Interviewer: The target is a PadR family transcriptional regulator from unclassified Bacteroidota, possibly one domain of it: MYITLNKHKNAQLIYFILKVLKEKYACAHEIKLKLESAHISYQGKDFFPVLSQLLLNKHLCYNWINKKGNPVKYYHLTRNGNSFMKSIAVN

The starting nanobody, numbered sequentially along its chain, is: QVQLQESGGGLVQPGGSLRLSCAASGSIDDDYYVGWYRQAPGKQRELVAAINGDGITIYADSVKGRFTISRDNAKNTVYLQMNSLKPEDTAVYYCTATDERTSRDYWGQGTQVTVSS

This is the structural model for those sequences.
């Protein structure tokens, strides 16, 4: 997993999503803002498929938060996701 | 199986405080995130606050700065400290626990909070 993930075309995207969610709950928009401010290169079409895969693997969970009458998913890192993040080497 | 029991609800004047408690019958460890939901008559149930196994919290905008969620793993209990209560906070409050591994939700029976003069 460690070496295999490091060779994945989205390895930097995966790691930084997990890193953002280690610190706080965040919605997709807030995660994208953090990625952009950290200068993480990724293709826009890959963002939601990567997020969906992390959810499928139980690395993330979410709660619905009411934002001015609109339900928005706010994600957080699971214990399994935290272990996964620690097991991967990025760089 | 996890069973959840809320306590601490009641009638309070606007500006008052209440502390809700939620005792779990089964162990809720770091693989659970826990939270409080509320439902007022005629309204949809909404998340009030949640806290995950690492202690990371989130709050509904309407309660941020007034409510504080916490958990005490030694007592297997989750708390909601509610300060500066408003009539709009009147609702049934439900404690929840969600197993991160299975997405299985467990819900308490609810406790009534009424904020009125």
């Amino acid at each position: 997993m460690y070496i295999t993930l490091n060779k994945h075309k989205n390895a930097q995207l995966i790691y930084f999503i997990l890193k953002v969610l280690k610190e706080k709950y965040a919605c997709a928009h807030e995660i994208k803002l953090k990625l952009e401010s950290a200068h993480i290169s990724y293709q826009g079409k890959d963002f939601f498929p990567v997020l969906s895969q992390l959810l499928l693997n139980k690395h993330l969970c979410y709660n619905w938060i009411n934002k001015k009458g609109n339900p928005v998913k706010y994600y957080h890192l699971t214990r399994n996701g935290n272990s996964f993040m620690k097991s991967i080497a990025v760089n | 199986q996890v069973q959840l029991q809320e306590s601490g609800g009641g009638l309070v004047q606007p500006g008052g405080s209440l502390r809700l408690s939620c005792a779990a019958s089964g162990s809720i460890d770091d693989d659970y995130y826990v939270g409080w939901y509320r439902q007022a008559p005629g309204k949809q149930r909404e998340l009030v606050a949640a806290i995950n196994g690492d202690g990371i919290t989130i709050y509904a905008d309407s309660v941020k700065g007034r409510f504080t969620i916490s958990r005490d793993n030694a007592k297997n209990t989750v708390y909601l400290q509610m300060n500066s209560l408003k009539p709009e906070d009147t609702a049934v409050y439900y404690c929840t626990a969600t197993d991160e591994r299975t997405s299985r939700d467990y819900w308490g029976q609810g406790t009534q909070v009424t904020v009125s003069s």

Designer: All structures here are computed models of target and binder, and every binding outcome is a prediction drawn from them, not a measurement.

Interviewer: Weaker or stronger: the binder with D31L?

Designer: Much weaker, by prediction. D31, in the binder's CDR1, forms a salt bridge with target R79. Leucine has no charge to offer that arginine, and the variant finds no reliable binding position, which suggests that the pair helps anchor the complex. The starting design remains the parent, the best so far and the basis for the next step.

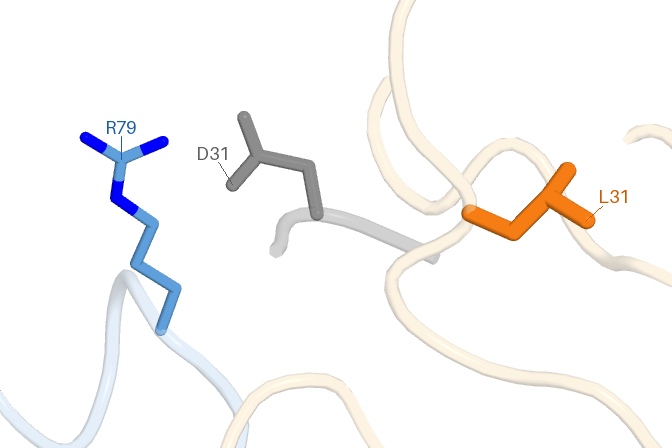
D31L laid onto the parent's pose beside target R79, with the old side chain gray, the new one orange and target residues blue. In every panel, a dashed line is a polar contact in that particular model; some don't hold up in repeat predictions, and the text doesn't count them.

Interviewer: What does I51T do to affinity for the target?

Designer: It sharply reduces predicted affinity. I51 in CDR2 only grazes target Y25, yet with threonine the complex cannot be modelled confidently. So slight a contact doesn't explain that. Isoleucine here usually faces into a nanobody's own core, so a smaller, polar residue may unsettle the loop.

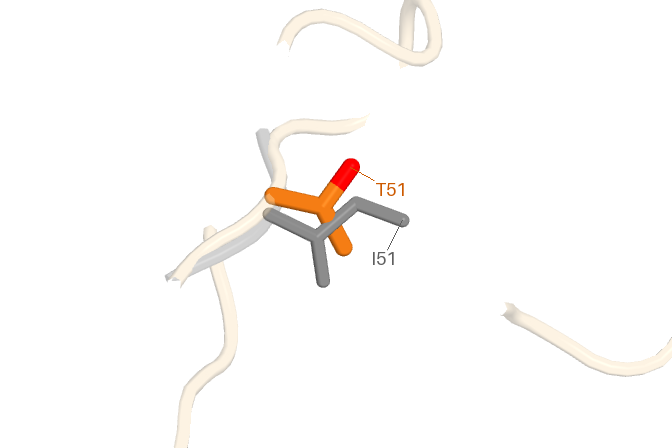
Close-up of I51T, with no target residue near enough to draw.

Interviewer: Does I58V leave binding unchanged?

Designer: No, predicted binding falls a long way. Binder I58, also in CDR2, rests against target Y25, I65 and Y74, a hydrophobic cluster. Valine is one carbon smaller and yields no dependable pose, perhaps because it cannot reach all three.

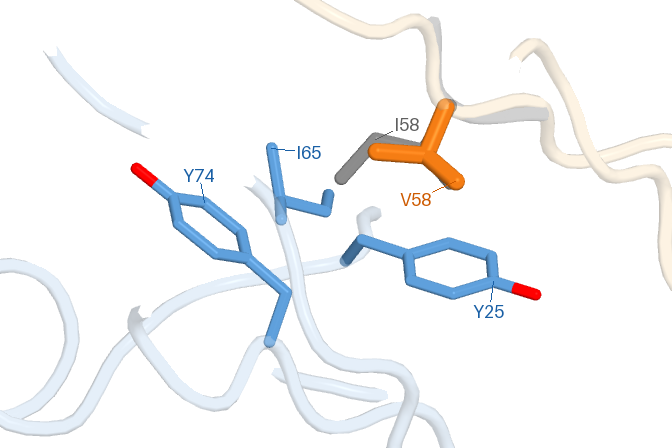
I58V with target Y25, I65 and Y74.

Interviewer: Is the binder weaker or stronger with S103G?

Designer: Weaker, in the prediction. S103 in CDR3 hydrogen-bonds to target K58, while glycine keeps no consistent contact. Having no side chain at all may leave the loop too flexible, so we can't simply blame the missing bond.

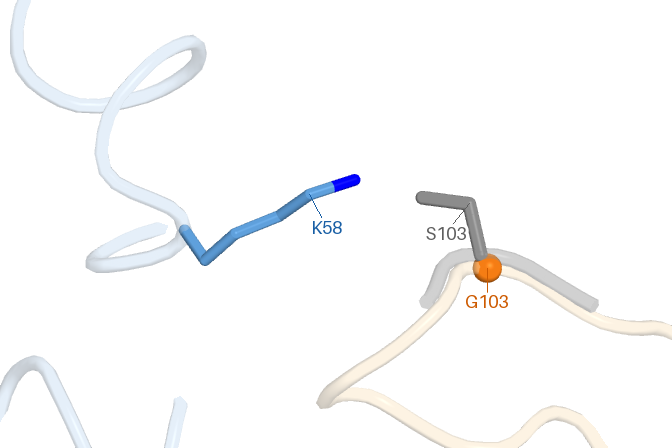
S103G with target K58.

Interviewer: What does I58L do to affinity?

Designer: It raises predicted affinity. Leucine meets the same target residues as isoleucine, Y25, I65 and Y74, but branches farther from the backbone. Nearby, binder Y33 gains contact with target N63, and binder N52 now lies against target H76 and hydrogen-bonds to it. I infer that the new shape lets the surrounding surface seat better. I58L joins the parent.

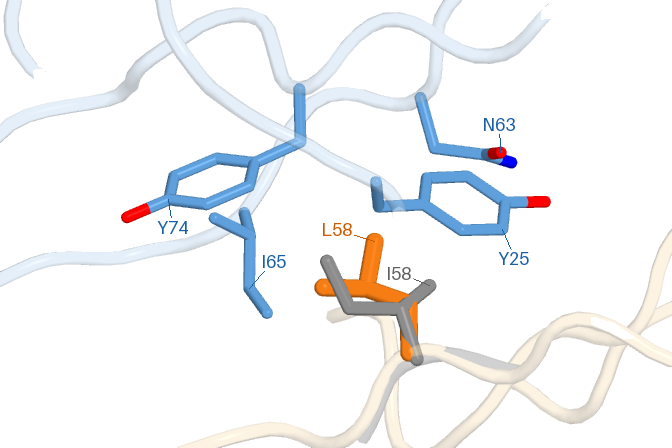
I58L with target Y25, N63, I65 and Y74.

Interviewer: Does R101Q leave binding unchanged?

Designer: Yes, essentially, as modelled. R101 in CDR3 only brushes target K58, and glutamine brushes K58 and N80. The positive charge seems dispensable at this edge of the interface, but removing it brings no gain, so the parent keeps arginine.

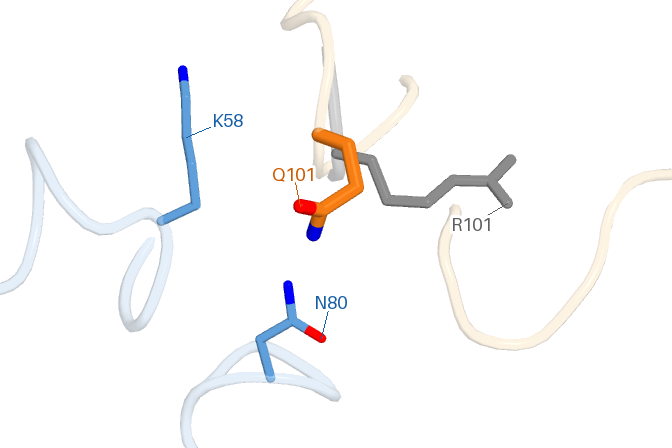
R101Q with target K58 and N80.

Interviewer: Weaker or stronger with T57L+S103Y?

Designer: Far weaker, the prediction says. Binder position 57 in CDR2 hardly reaches target Y25 with either side chain. At 103, tyrosine gives up serine's hydrogen bond to target K58, but bonds to the backbone of target L55 and L60 and leans on K58 and C61. Those added contacts don't explain a loss, and with two substitutions I can't assign the blame. Neither is kept.

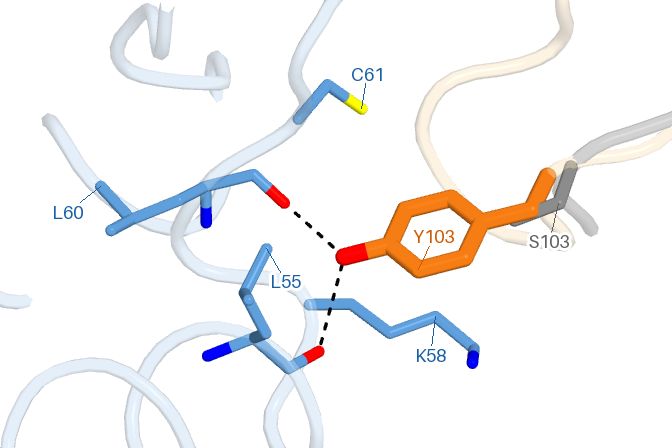
S103Y with target L55, K58, L60 and C61.

Interviewer: How does A50V affect affinity?

Designer: It leaves predicted affinity about where it is. A50 in CDR2 lightly touches target Y25 and N63, and the larger valine presses properly against Y25. However, binder Y33 and L47 lose their contact with N63, and binder N52 stops packing against target H76. The gain and losses appear to cancel, and alanine stays.

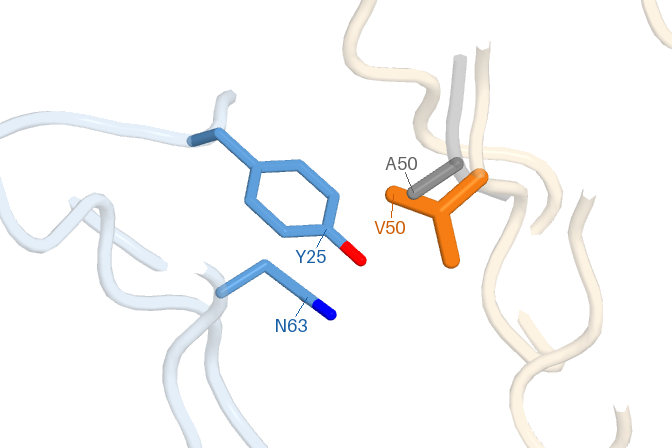
A50V with target Y25 and N63.

Interviewer: Does R101S leave binding unchanged?

Designer: No, computed binding goes down. Both arginine and serine make only glancing contact with target K58, so the contacts don't account for it. Since glutamine is tolerated, a longer side chain may help CDR3 hold its shape, but that is a guess.

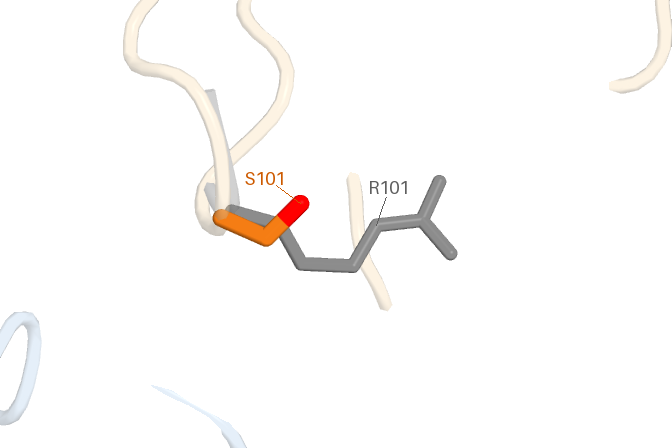
Close-up of R101S, with no target residue within drawing range.

Interviewer: Weaker or stronger: the binder with A50T+R101Y?

Designer: Much weaker, as predicted, with no convincing pose. In the parent, A50 skims target Y25 and N63, and R101 skims target K58. Threonine brings a hydroxyl near the hydrophobic cluster, and tyrosine puts a rigid ring into CDR3. Either or both could be responsible, and the parent takes neither.

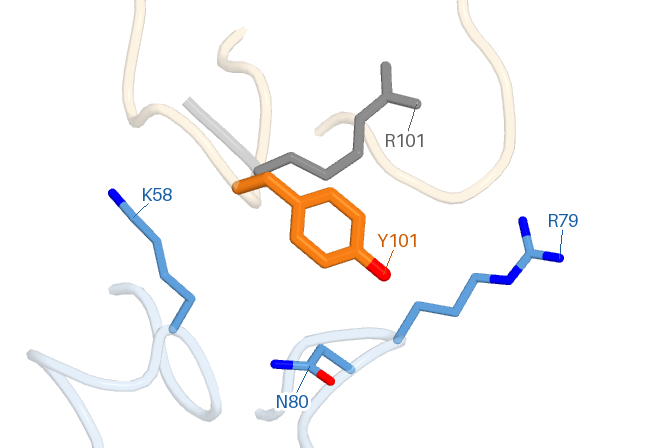
R101Y laid onto the parent's pose, with target K58, R79 and N80.

Interviewer: What does Y59R do to affinity?

Designer: Very little, by prediction. This CDR2 position has only marginal contact with target I65, as tyrosine or arginine. Binder A60 gains contact with I65, and binder K64 is no longer close to the like charge of target K67. Both sound helpful, but they bring no clear benefit, so Y59 stays.

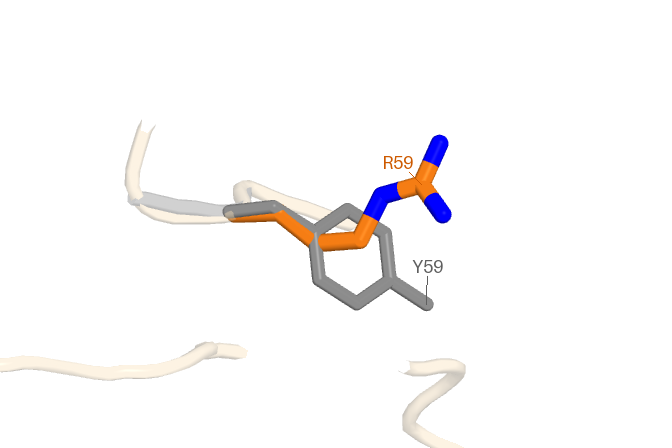
Close-up of Y59R, with no target residue close enough to show.

Interviewer: Does L58F leave binding unchanged?

Designer: No, predicted binding drops steeply. Leucine sits against target Y25, I65 and Y74, whereas phenylalanine leaves the binder without a trustworthy placement. It is hydrophobic too, so the likely problem is fitting a broad, flat ring into that space.

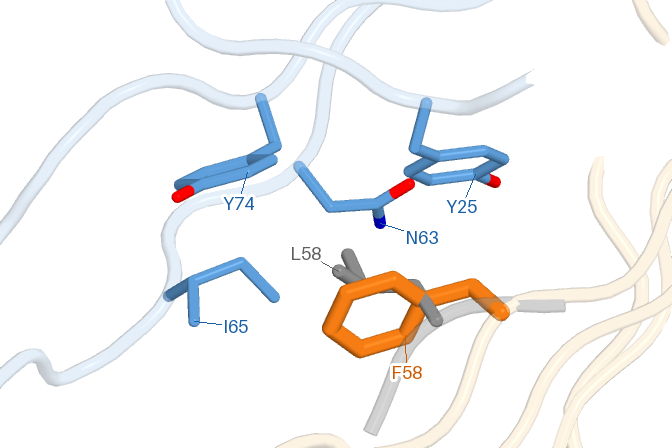
L58F with target Y25, N63, I65 and Y74.

Interviewer: Is D54L weaker or stronger?

Designer: Stronger, in the prediction. In the starting design, D54 in CDR2 forms a salt bridge with target K22, but in the current parent it has no lasting contact. Leucine reaches target L77 and N82, and binder I56 gains contact with K22, although binder Y33 loses target N63. Trading an idle charge for hydrophobic packing plausibly explains the gain. D54L is carried forward.

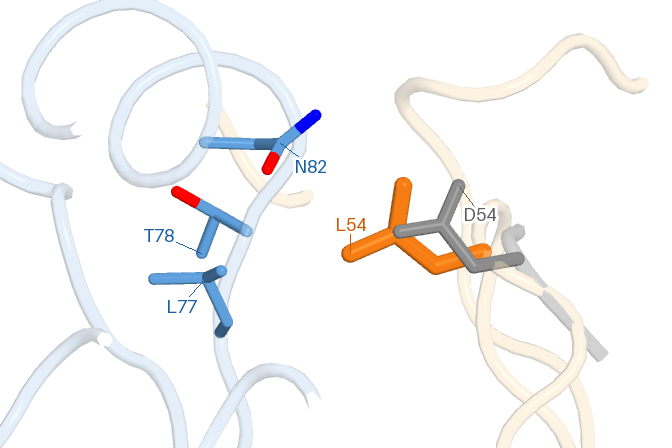
D54L with target L77, T78 and N82.

Interviewer: What does N52D do to affinity?

Designer: It greatly reduces predicted affinity. N52 in CDR2 lies against target H76 and hydrogen-bonds both to it and to the backbone of target L77. With aspartate, no reliable complex emerges. The shape is nearly the same, but aspartate lacks the amide's hydrogen-bond donor and brings a negative charge, either of which could be costly in a close polar fit.

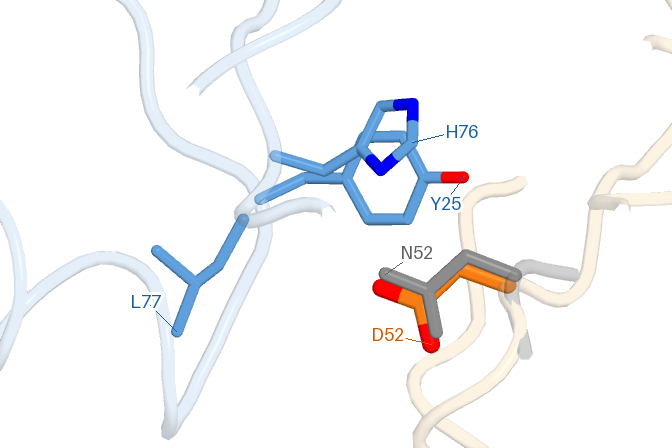
N52D with target Y25, H76 and L77.

Interviewer: Does V34L+I56K leave binding unchanged?

Designer: No, predicted binding goes up. Position 34 in CDR1 makes no regular target contact before or after. In CDR2, I56 lies against target K22, K24 and Y25, while lysine lies against E23 and Y25. Binder N52 also gains contact with Y25 and loses its bond to the target L77 backbone. Lysine's long chain can cover a ring, and its charge may suit E23, though no salt bridge appears. L34 might instead help from within the fold, so the credit can't be divided. Both enter the parent.

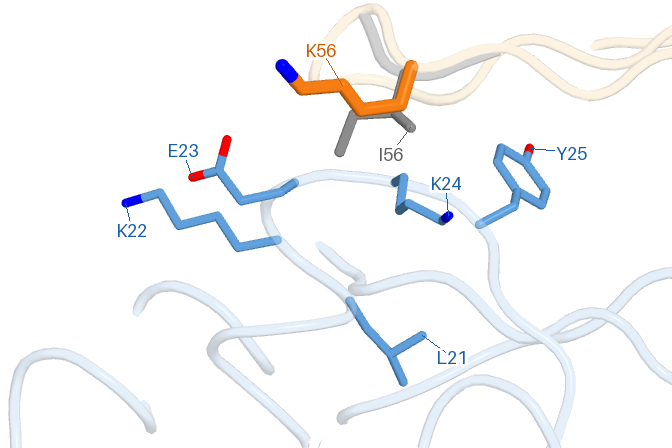
I56K with target L21, K22, E23, K24 and Y25.

Interviewer: Weaker or stronger with L58W?

Designer: Weaker, as modelled. Tryptophan keeps leucine's contacts with target Y25 and I65 but loses Y74. Binder N52 and K56 come away from Y25, and N52 no longer packs against target H76. Binder Y33 and N52 gain hydrogen bonds to the target backbone, at Y62 and L77 respectively, but these apparently don't make up for a ring that shifts CDR2.

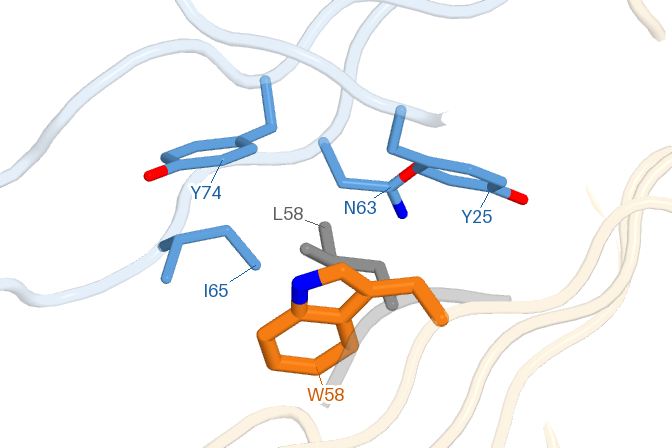
L58W with target Y25, N63, I65 and Y74.

Interviewer: What does L58V+S103I do to affinity?

Designer: It lowers predicted affinity. Valine holds on to target Y25 and I65 but misses Y74, and isoleucine at 103 replaces the hydrogen bond to target K58 with nonpolar contact. The result fits valine's earlier poor showing, though this pair can't separate the two effects. The parent is unchanged.

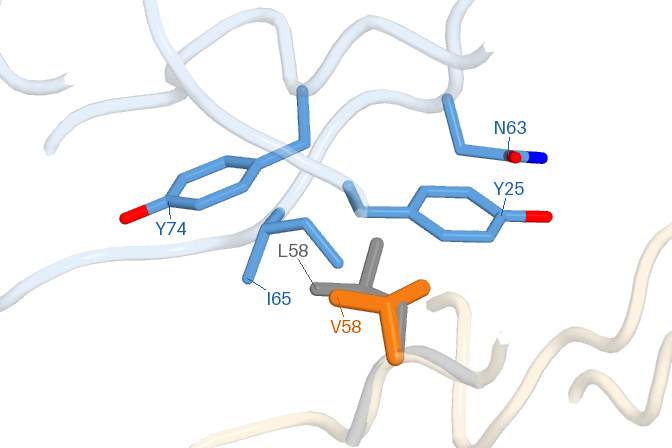
L58V with target Y25, N63, I65 and Y74.

Interviewer: Does S103A leave binding unchanged?

Designer: Yes, about unchanged in the prediction. Alanine loses serine's hydrogen bond and only grazes target K58, so that bond seems to be worth little. The earlier loss with glycine therefore more likely reflects loop flexibility or the absence of any side chain. Serine stays.

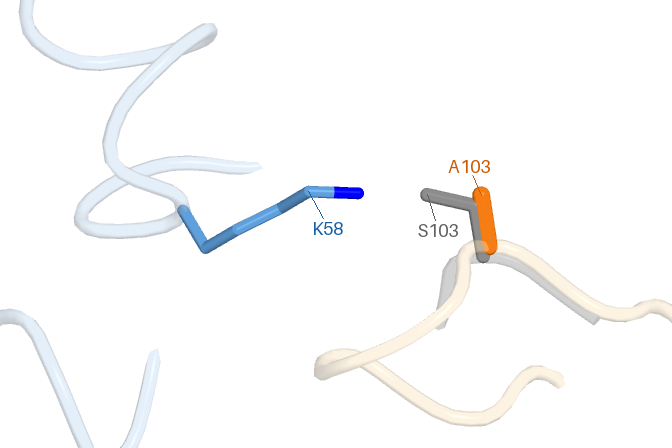
S103A with target K58.

Interviewer: Weaker or stronger: the binder with L58Y?

Designer: Far weaker, by prediction. Tyrosine touches target Y25 and I65 but loses leucine's contact with Y74. As with tryptophan, binder N52 and K56 lose their packing on Y25 and N52 its packing on target H76, while binder Y33 bonds to the target Y62 backbone. A ring again seems to disturb its neighbors, though the contacts don't explain why tyrosine fares worse than tryptophan. Leucine stays.

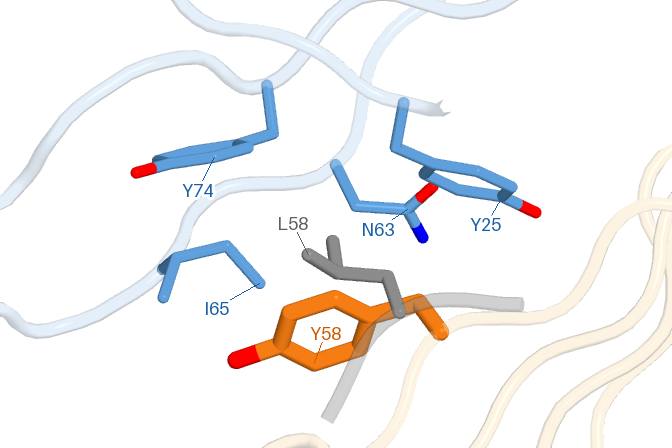
L58Y with target Y25, N63, I65 and Y74.

Interviewer: Which design comes out best overall?

Designer: The one with V34L+D54L+I56K+I58L. It is predicted to bind much better than the starting design, and its interface is modelled with confidence. Its sequence is: QVQLQESGGGLVQPGGSLRLSCAASGSIDDDYYLGWYRQAPGKQRELVAAINGLGKTLYADSVKGRFTISRDNAKNTVYLQMNSLKPEDTAVYYCTATDERTSRDYWGQGTQVTVSS

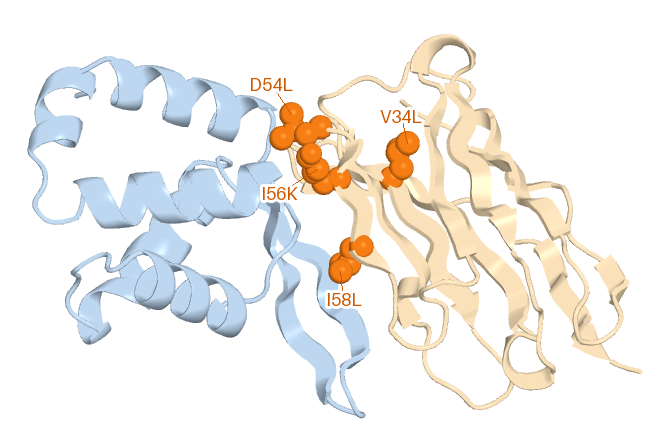
The whole final complex, with the target pale blue, the binder pale orange and side chains that differ from the start as orange spheres.

Interviewer: So what does this target want from a binder?

Designer: The predictions favor a closely fitted CDR2. Binder position 58 does best with leucine, against target Y25, I65 and Y74. Isoleucine is second best, and valine and aromatic rings are to be avoided. Position 52 favors asparagine over aspartate at target H76, and 54 favors leucine against target L77. Lysine at 56, beside target E23 and Y25, is favored together with L34.

Around that center, the models support keeping binder D31 paired with target R79, and I51 as a likely support for the loop. Other binder contacts persist but are untested by substitution: Y33 with target C61 and H76, L47 with target N63 and I65, D61 in a salt bridge with target K67, and E100 with target C61, T78 and the R79 backbone.

In CDR3, the predictions accept arginine or glutamine at 101 and serine or alanine at 103, but disfavor serine at 101 and glycine at 103. Throughout, they favor side chains that fit without displacing their neighbors over those that simply add bulk or hydrogen bonds.